# Mutations in a minibinder against a DUF2147 domain-containing protein

The target was a DUF2147 domain-containing protein from Bacteroidota.

Target sequence: MKNLKNVITVVFMTLFSITNYAQSQSEVAGDWVVGKQNTVIKIEQNDGIYCGTIISSDNPKAEIGKLMVKDLKVKKGKWKGKTYSPKRKEWYDAEFIPKENTLDVKIKVGFFSKTIEWVRK

Starting binder sequence: MSDMERFAAFLFDELAEDLGEDAAKLKSDEDIRRYIERFLRKDPKLMAQLSPSEFEESVDLMAEKLREELQ

This is the structural model for those sequences.
């Protein structure tokens, strides 16, 4: 009887920990396919701030390890950060809207915006 | 560079990704502008934020860039 109480408690705490762990990792983190040349950007956190780097691409000009997403964190309930255009050599302000299998990246330039879709690898 | 010019440059990069190998089919200014207009109109959220004059300015800027690429 005492062992059954301990097993139930451990299972409950384990389930709670797994749920919390999944929530903290599931939003913007992951490997995302960008563009039409199979460029993969890996988004991961360091101390609550997320960055994204190229980990693979079919584009021979792509620089593996290049920083493509920076300063990504939650601000007022929204994921806000910056994304890089190698063509323009320019950082764009962006909102990142994670969904199950896609990441909508709303690029902002002044009052203009356009959403592009990154696909979970 | 103005916000409109920066935004049009961003839109042109998206257009260039969409265009791919079809660039050889665009021979006249009318064909170029028609392609750009069709590309922009595929995105209703984009179209909702552009005034008629901003739409025409976007098309003008993107057409200039595309003509430079096709030379």
């Amino acid at each position: 009887m005492k062992n059954l109480k301990n097993v139930i408690t451990v299972v409950f705490m384990t389930l709670f920990s797994i749920t919390n762990y999944a929530q903290s990792q599931s939003e913007v983190a992951g490997d995302w396919v960008v563009g039409k040349q199979n460029t993969v950007i890996k988004i991961e956190q360091n101390d609550g701030i997320y960055c994204g780097t190229i980990i693979s691409s079919d584009n021979p000009k792509a620089e593996i390890g290049k920083l493509m997403v920076k300063d990504l964190k939650v601000k007022k309930g929204k994921w806000k950060g910056k994304t890089y255009s190698p063509k323009r050599k320019e950082w764009y302000d962006a909102e990142f809207i994670p969904k199950e299998n896609t990441l909508d990246v709303k690029i902002k330039v002044g009052f203009f915006s356009k959403t592009i879709e990154w696909v979970r690898k | 560079m103005s916000d409109m010019e920066r935004f049009a440059a961003f839109l042109f990069d998206e257009l260039a990704e969409d265009l791919g190998e079809d660039a050889a089919k665009l021979k006249s200014d009318e064909d170029i502008r028609r392609y750009i207009e069709r590309f922009l109109r595929k995105d209703p959220k984009l179209m909702a934020q552009l005034s008629p004059s901003e739409f025409e300015e976007s098309v003008d800027l993107m057409a200039e860039k595309l003509r430079e690429e096709l030379q």

All structures and binding outcomes described here were computed, and none was measured.

## p.Phe10Val/p.Lys45Glu

In the starting binder, the first incumbent, Phe10 in helix 1 rested against target Tyr92, Ile107 and Lys114, while Lys45 in helix 4 had no stable partner. Compared with this incumbent, the design carrying p.Phe10Val/p.Lys45Glu showed a predicted gain in affinity, and both mutations were carried forward.

Val10 kept the same partners, and Glu45 formed a salt bridge with target Lys106 and a hydrogen bond to Thr115. Binder Ala9 lost its backbone hydrogen bond to target Arg88. Better charge matching or a more compact hydrophobic side chain may have helped, but neither mutation was isolated.

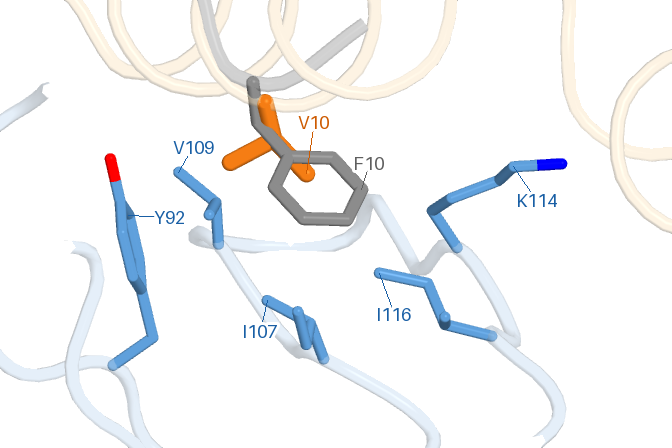
The p.Phe10Val site, with the old side chain gray, the new one orange, and target Tyr92, Ile107, Val109, Lys114 and Ile116 blue. These views use one predicted model apiece and draw its polar contacts as dashes; the text goes by what most predictions agree on, which may be fewer bonds.

## p.Leu46His

Histidine replaced binder Leu46 in helix 4, which had only grazed target Ser113. This design was predicted to bind far more weakly than the incumbent and was dropped.

His46 lay against target Lys114 and hydrogen-bonded to it, and binder Glu14 and Glu45 also engaged that lysine. Meanwhile, binder Phe7, Glu14 and Leu50 lost contact with target Lys114, Ile116 and Phe112, respectively. The added polar interactions apparently could not make up for the disturbed packing.

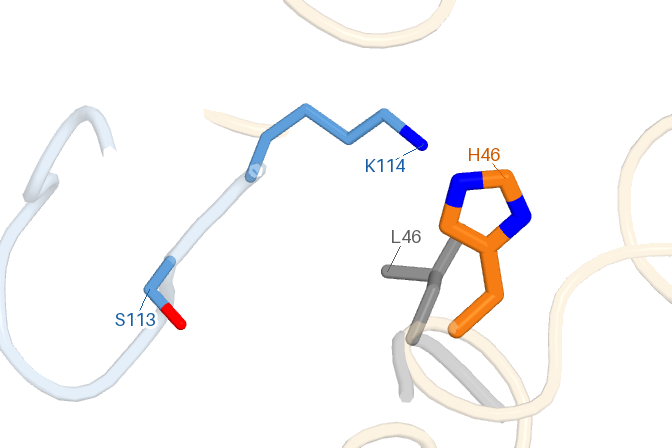
The p.Leu46His site with target Ser113 and Lys114.

## p.Asp18Trp/p.Glu45Asn

Binder Asp18 in helix 1 skimmed target Lys36, while Glu45 engaged target Lys106 and Thr115. With tryptophan and asparagine in their places, predicted binding was worse than the incumbent's, and the pair was discarded.

Trp18 remained marginal despite its bulk, and Asn45 held neither partner. Losing the negative charge near target Lys106 was a plausible cause, although Trp18 may have contributed.

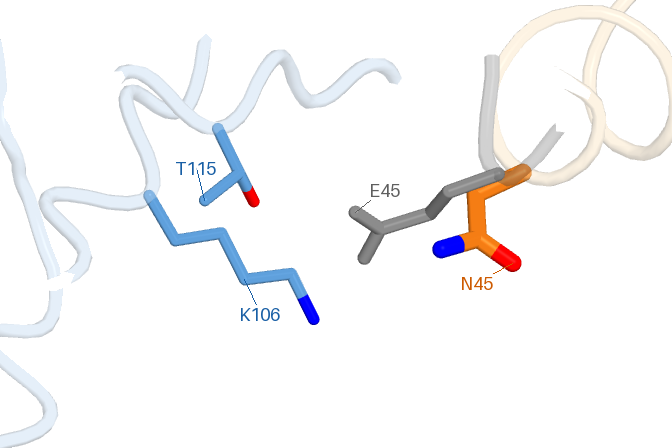
The p.Glu45Asn site with target Lys106 and Thr115.

## p.Ala24Glu

Binder Ala24 in helix 2 made no lasting contact with the target. For the p.Ala24Glu design, computed affinity held steady, and the incumbent stayed.

Glu24 was likewise out of reach, which probably explained the indifference. A backbone hydrogen bond appeared between binder Glu17 and target Lys36 without evident benefit.

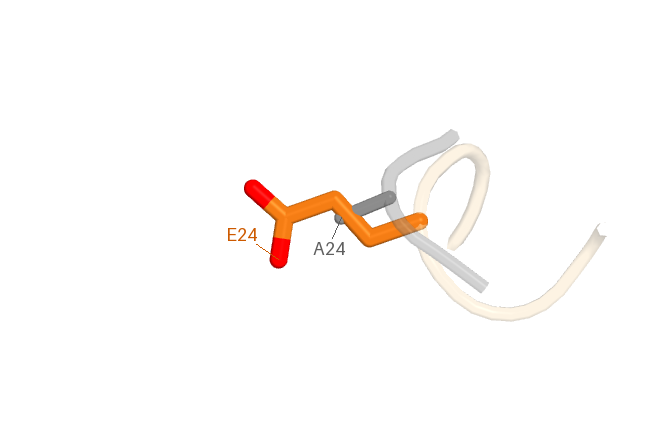
The p.Ala24Glu site, with no target residue near enough to draw.

## p.Glu69Asp

This mutation shortened binder Glu69 in helix 5, which formed a salt bridge with target Lys87. It left predicted binding essentially as it was and was not adopted.

Asp69 no longer held on to the target, suggesting that the bridge had contributed little.

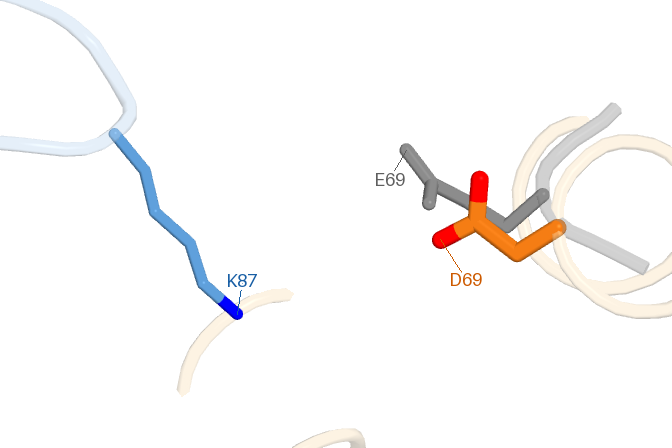
The p.Glu69Asp site with target Lys87.

## p.Val10Leu/p.Gln49Glu

Binder Val10 touched target Tyr92, Ile107 and Lys114, and binder Gln49 in helix 4 hydrogen-bonded to the backbone of target Ser113. Relative to the incumbent, the design carrying p.Val10Leu/p.Gln49Glu showed a predicted loss of affinity and was set aside.

Glu49 kept the backbone bond and added another hydrogen bond to Ser113, but Leu10 retained only Tyr92. Binder Glu17 also lost its bond to the backbone of target Lys36. Leucine may have fitted this strand surface less well than valine, though the mutations' effects could not be separated.

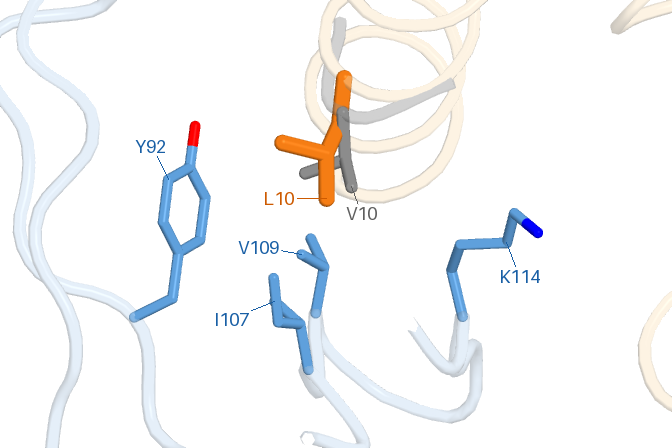
The p.Val10Leu site with target Tyr92, Ile107, Val109 and Lys114.

## p.Asp13Ile

Isoleucine replaced binder Asp13 in helix 1, which lay against target Lys87 and Arg88 and formed a salt bridge with the latter. The design was predicted to bind more weakly than the incumbent and was not kept.

Ile13 touched both residues but could not pair with their charges, and the hydrogen bonding between binder Glu17 and target Lys36 shifted. The basic Lys87–Arg88 loop seemed to prefer an acidic partner to nonpolar contact alone.

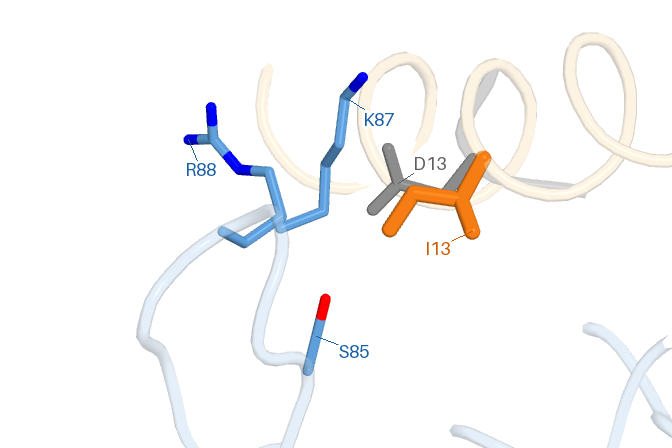
The p.Asp13Ile site with target Ser85, Lys87 and Arg88.

## p.Leu11Ser

Binder Leu11 in helix 1, which leaned on target Lys114, became serine. Predicted binding was far worse than the incumbent's, so leucine remained.

Ser11 made no persistent target contact. Binder Phe7 came away from target Ser113 and Lys114, and binder Glu14 traded its contact with target Ile116 for a salt bridge to Lys114. The resemblance to p.Leu46His suggested that both leucines supported the packing around this lysine.

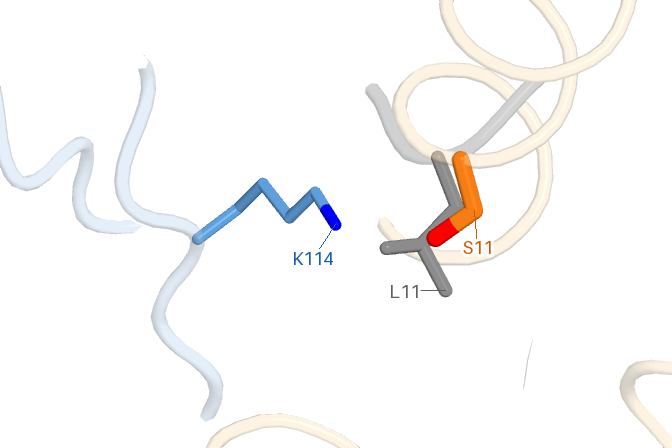
The p.Leu11Ser site with target Lys114.

## p.Phe39Trp

Binder Phe39 in helix 3 had no consistent contact with the target. For the p.Phe39Trp design, modelled affinity improved, and it became the incumbent.

Trp39 just reached target Lys114, while binder Val10 ceased to touch that residue. The larger ring may have filled space beside the interface, but the contacts alone did not explain the gain.

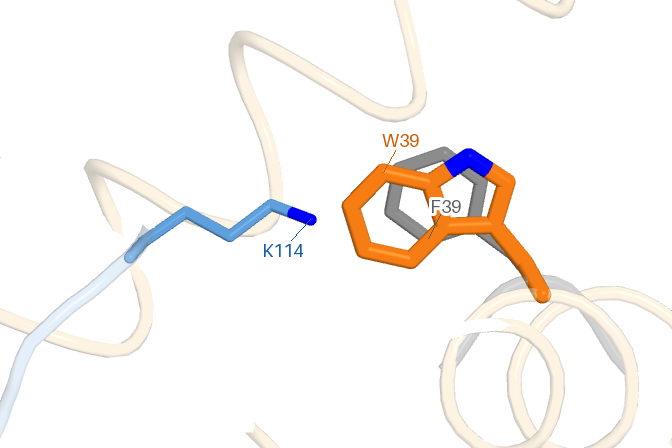
The p.Phe39Trp site with target Lys114.

## p.Ala9Gly

This mutation removed the methyl group of binder Ala9, a helix 1 residue resting against target Arg88. It left expected binding about the same and was not carried forward.

Gly9 made a backbone hydrogen bond to Arg88, while binder Asp13 lost a salt bridge to target Lys87 present in the incumbent. These changes may have offset one another.

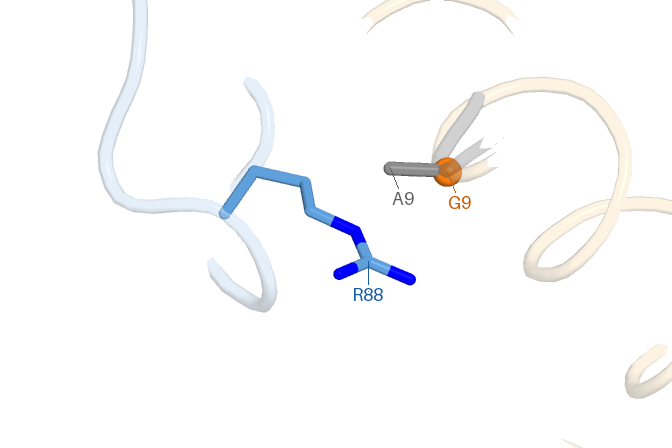
The p.Ala9Gly site with target Arg88.

## p.Arg6Glu/p.Asp13Glu

In binder helix 1, Arg6 formed a salt bridge with target Glu90 and touched Val109, while Asp13 paired with target Lys87 and Arg88. Compared with the incumbent, the design with glutamate at both positions lost predicted affinity and was rejected.

Glu6 touched target Tyr92 and Val109 but lost the Glu90 bridge, and Glu13 bridged only to Lys87. Either missing charge pair could have accounted for the decline.

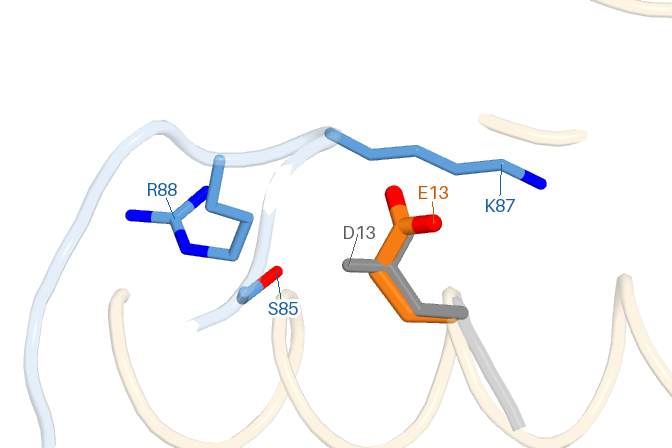
The p.Asp13Glu site with target Ser85, Lys87 and Arg88.

## p.Phe7Leu

Leucine replaced binder Phe7 in helix 1, which spanned target Val109, Phe112, Ser113 and Lys114. The design was predicted to bind about as strongly as the incumbent, which was retained.

Leu7 kept only Phe112, but binder Val10 and Gln49 picked up contacts with target Lys114 and Phe112, respectively. Those residues may have compensated for the missing ring.

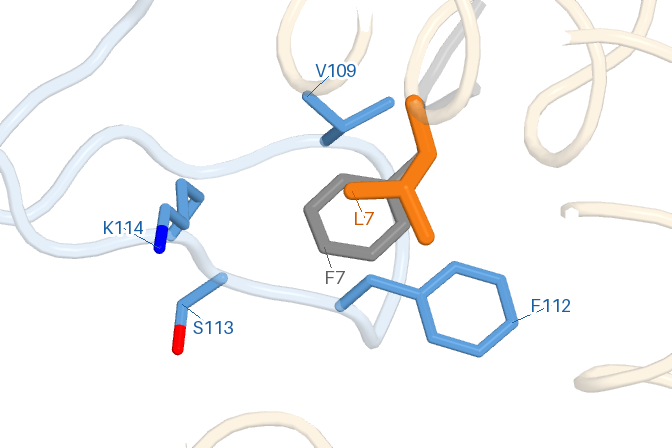
The p.Phe7Leu site with target Val109, Phe112, Ser113 and Lys114.

## p.Glu69Asp with Trp39 present

Binder Glu69, now only at the fringe of target Lys87, was again changed to aspartate. Predicted binding was roughly equivalent to the incumbent's, and glutamate stayed.

Asp69 made similarly faint contact, consistent with a minor role for this position.

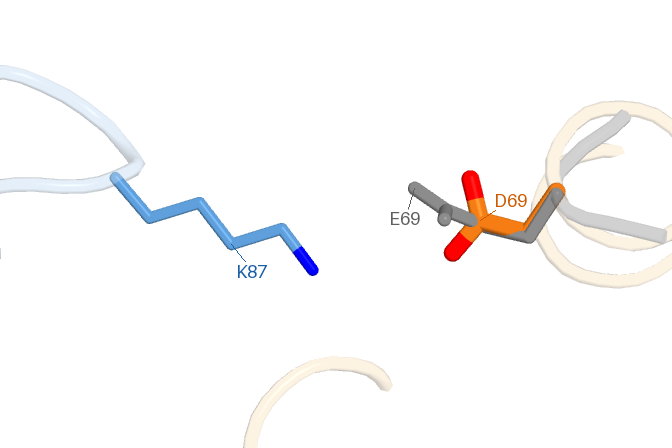
The p.Glu69Asp site beside target Lys87.

## p.Val10Met/p.Leu50Asp

Binder Val10 sat against target Tyr92 and Ile107, and Leu50, in a binder loop, against target Phe112. For the p.Val10Met/p.Leu50Asp design, computed affinity declined, and the incumbent stood.

Met10 kept both partners and added target Lys114, and binder Glu45 gained contacts, but Asp50 scarcely reached Phe112. Placing a charge beside that aromatic ring was a likely cost, although a penalty from methionine could not be excluded.

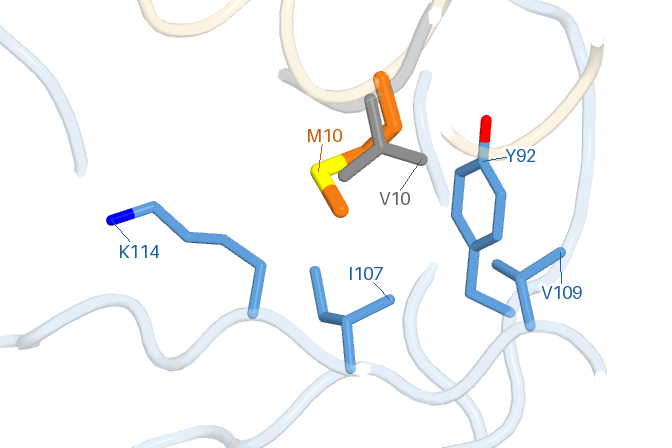
The p.Val10Met site with target Tyr92, Ile107, Val109 and Lys114.

## p.Lys65Leu

Binder Lys65 in helix 5 held a positive charge close to target Arg88. Exchanging it for leucine left modelled binding largely unaltered, and the mutation was not retained.

Leu65 removed the like-charge pairing and brushed Arg88, while binder Asp18 lost a salt bridge to target Lys36. The repulsion was perhaps weak, or its relief was offset.

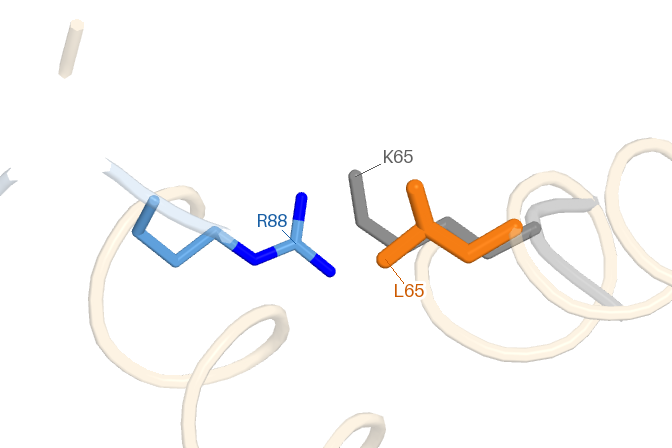
The p.Lys65Leu site with target Arg88.

## p.Ala9Gly/p.Glu69Asp

Binder Ala9 contacted target Arg88, and binder Glu69 lightly met target Lys87. Against the incumbent, the design carrying p.Ala9Gly/p.Glu69Asp showed no appreciable change in predicted affinity and was not adopted.

Gly9 only grazed Arg88, Asp69 had no stable partner, and binder Asp3 gained contact with target Val109. The result agreed with the neutrality of each mutation alone.

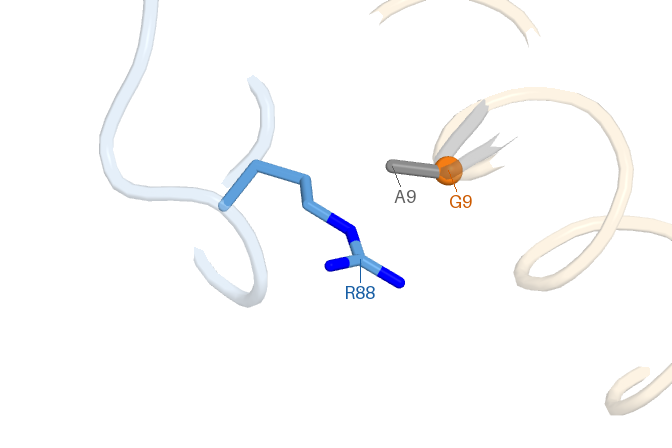
The p.Ala9Gly site beside target Arg88.

## The final design and the target's preferences

The best design combined p.Phe10Val/p.Phe39Trp/p.Lys45Glu. It was predicted to bind far better than the starting binder, with a confidently modelled interface.

Final binder sequence: MSDMERFAAVLFDELAEDLGEDAAKLKSDEDIRRYIERWLRKDPELMAQLSPSEFEESVDLMAEKLREELQ

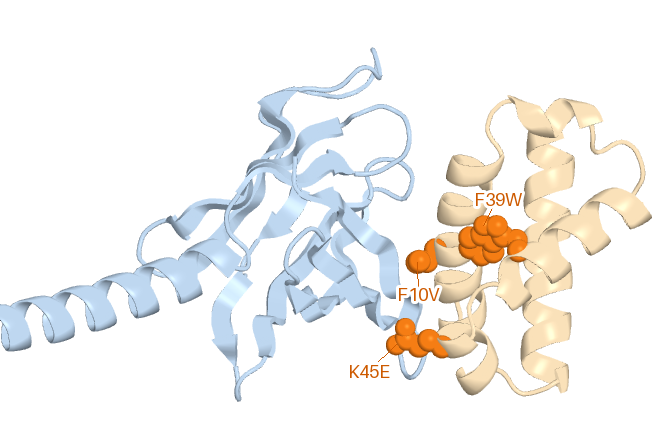
The final complex, with the target pale blue, the binder pale orange and side chains differing from the start as orange spheres.

Binder helix 1 carried most of the interface. The predictions favored nonpolar side chains around the target's strand surface and Lys114, most clearly Leu11 and Leu46, with tryptophan preferred to phenylalanine at position 39. Position 7 accepted phenylalanine or leucine. Compact Val10 against target Tyr92 and Ile107, and Leu50 against target Phe112, were supported only by paired mutations.

Around this patch, the predictions favored complementary charges, especially binder Asp13 at target Lys87 and Arg88. Paired mutations also pointed to binder Arg6 opposite target Glu90, and to binder Glu45, which in the final model kept its hydrogen bond to target Thr115 but not its Lys106 bridge. Binder positions 9, 24, 65 and 69 tolerated the substitutions tried.

The predictions argued against removing the acid at position 13 and, above all, against polar replacements for Leu11 or Leu46, even when these brought new hydrogen bonds or salt bridges.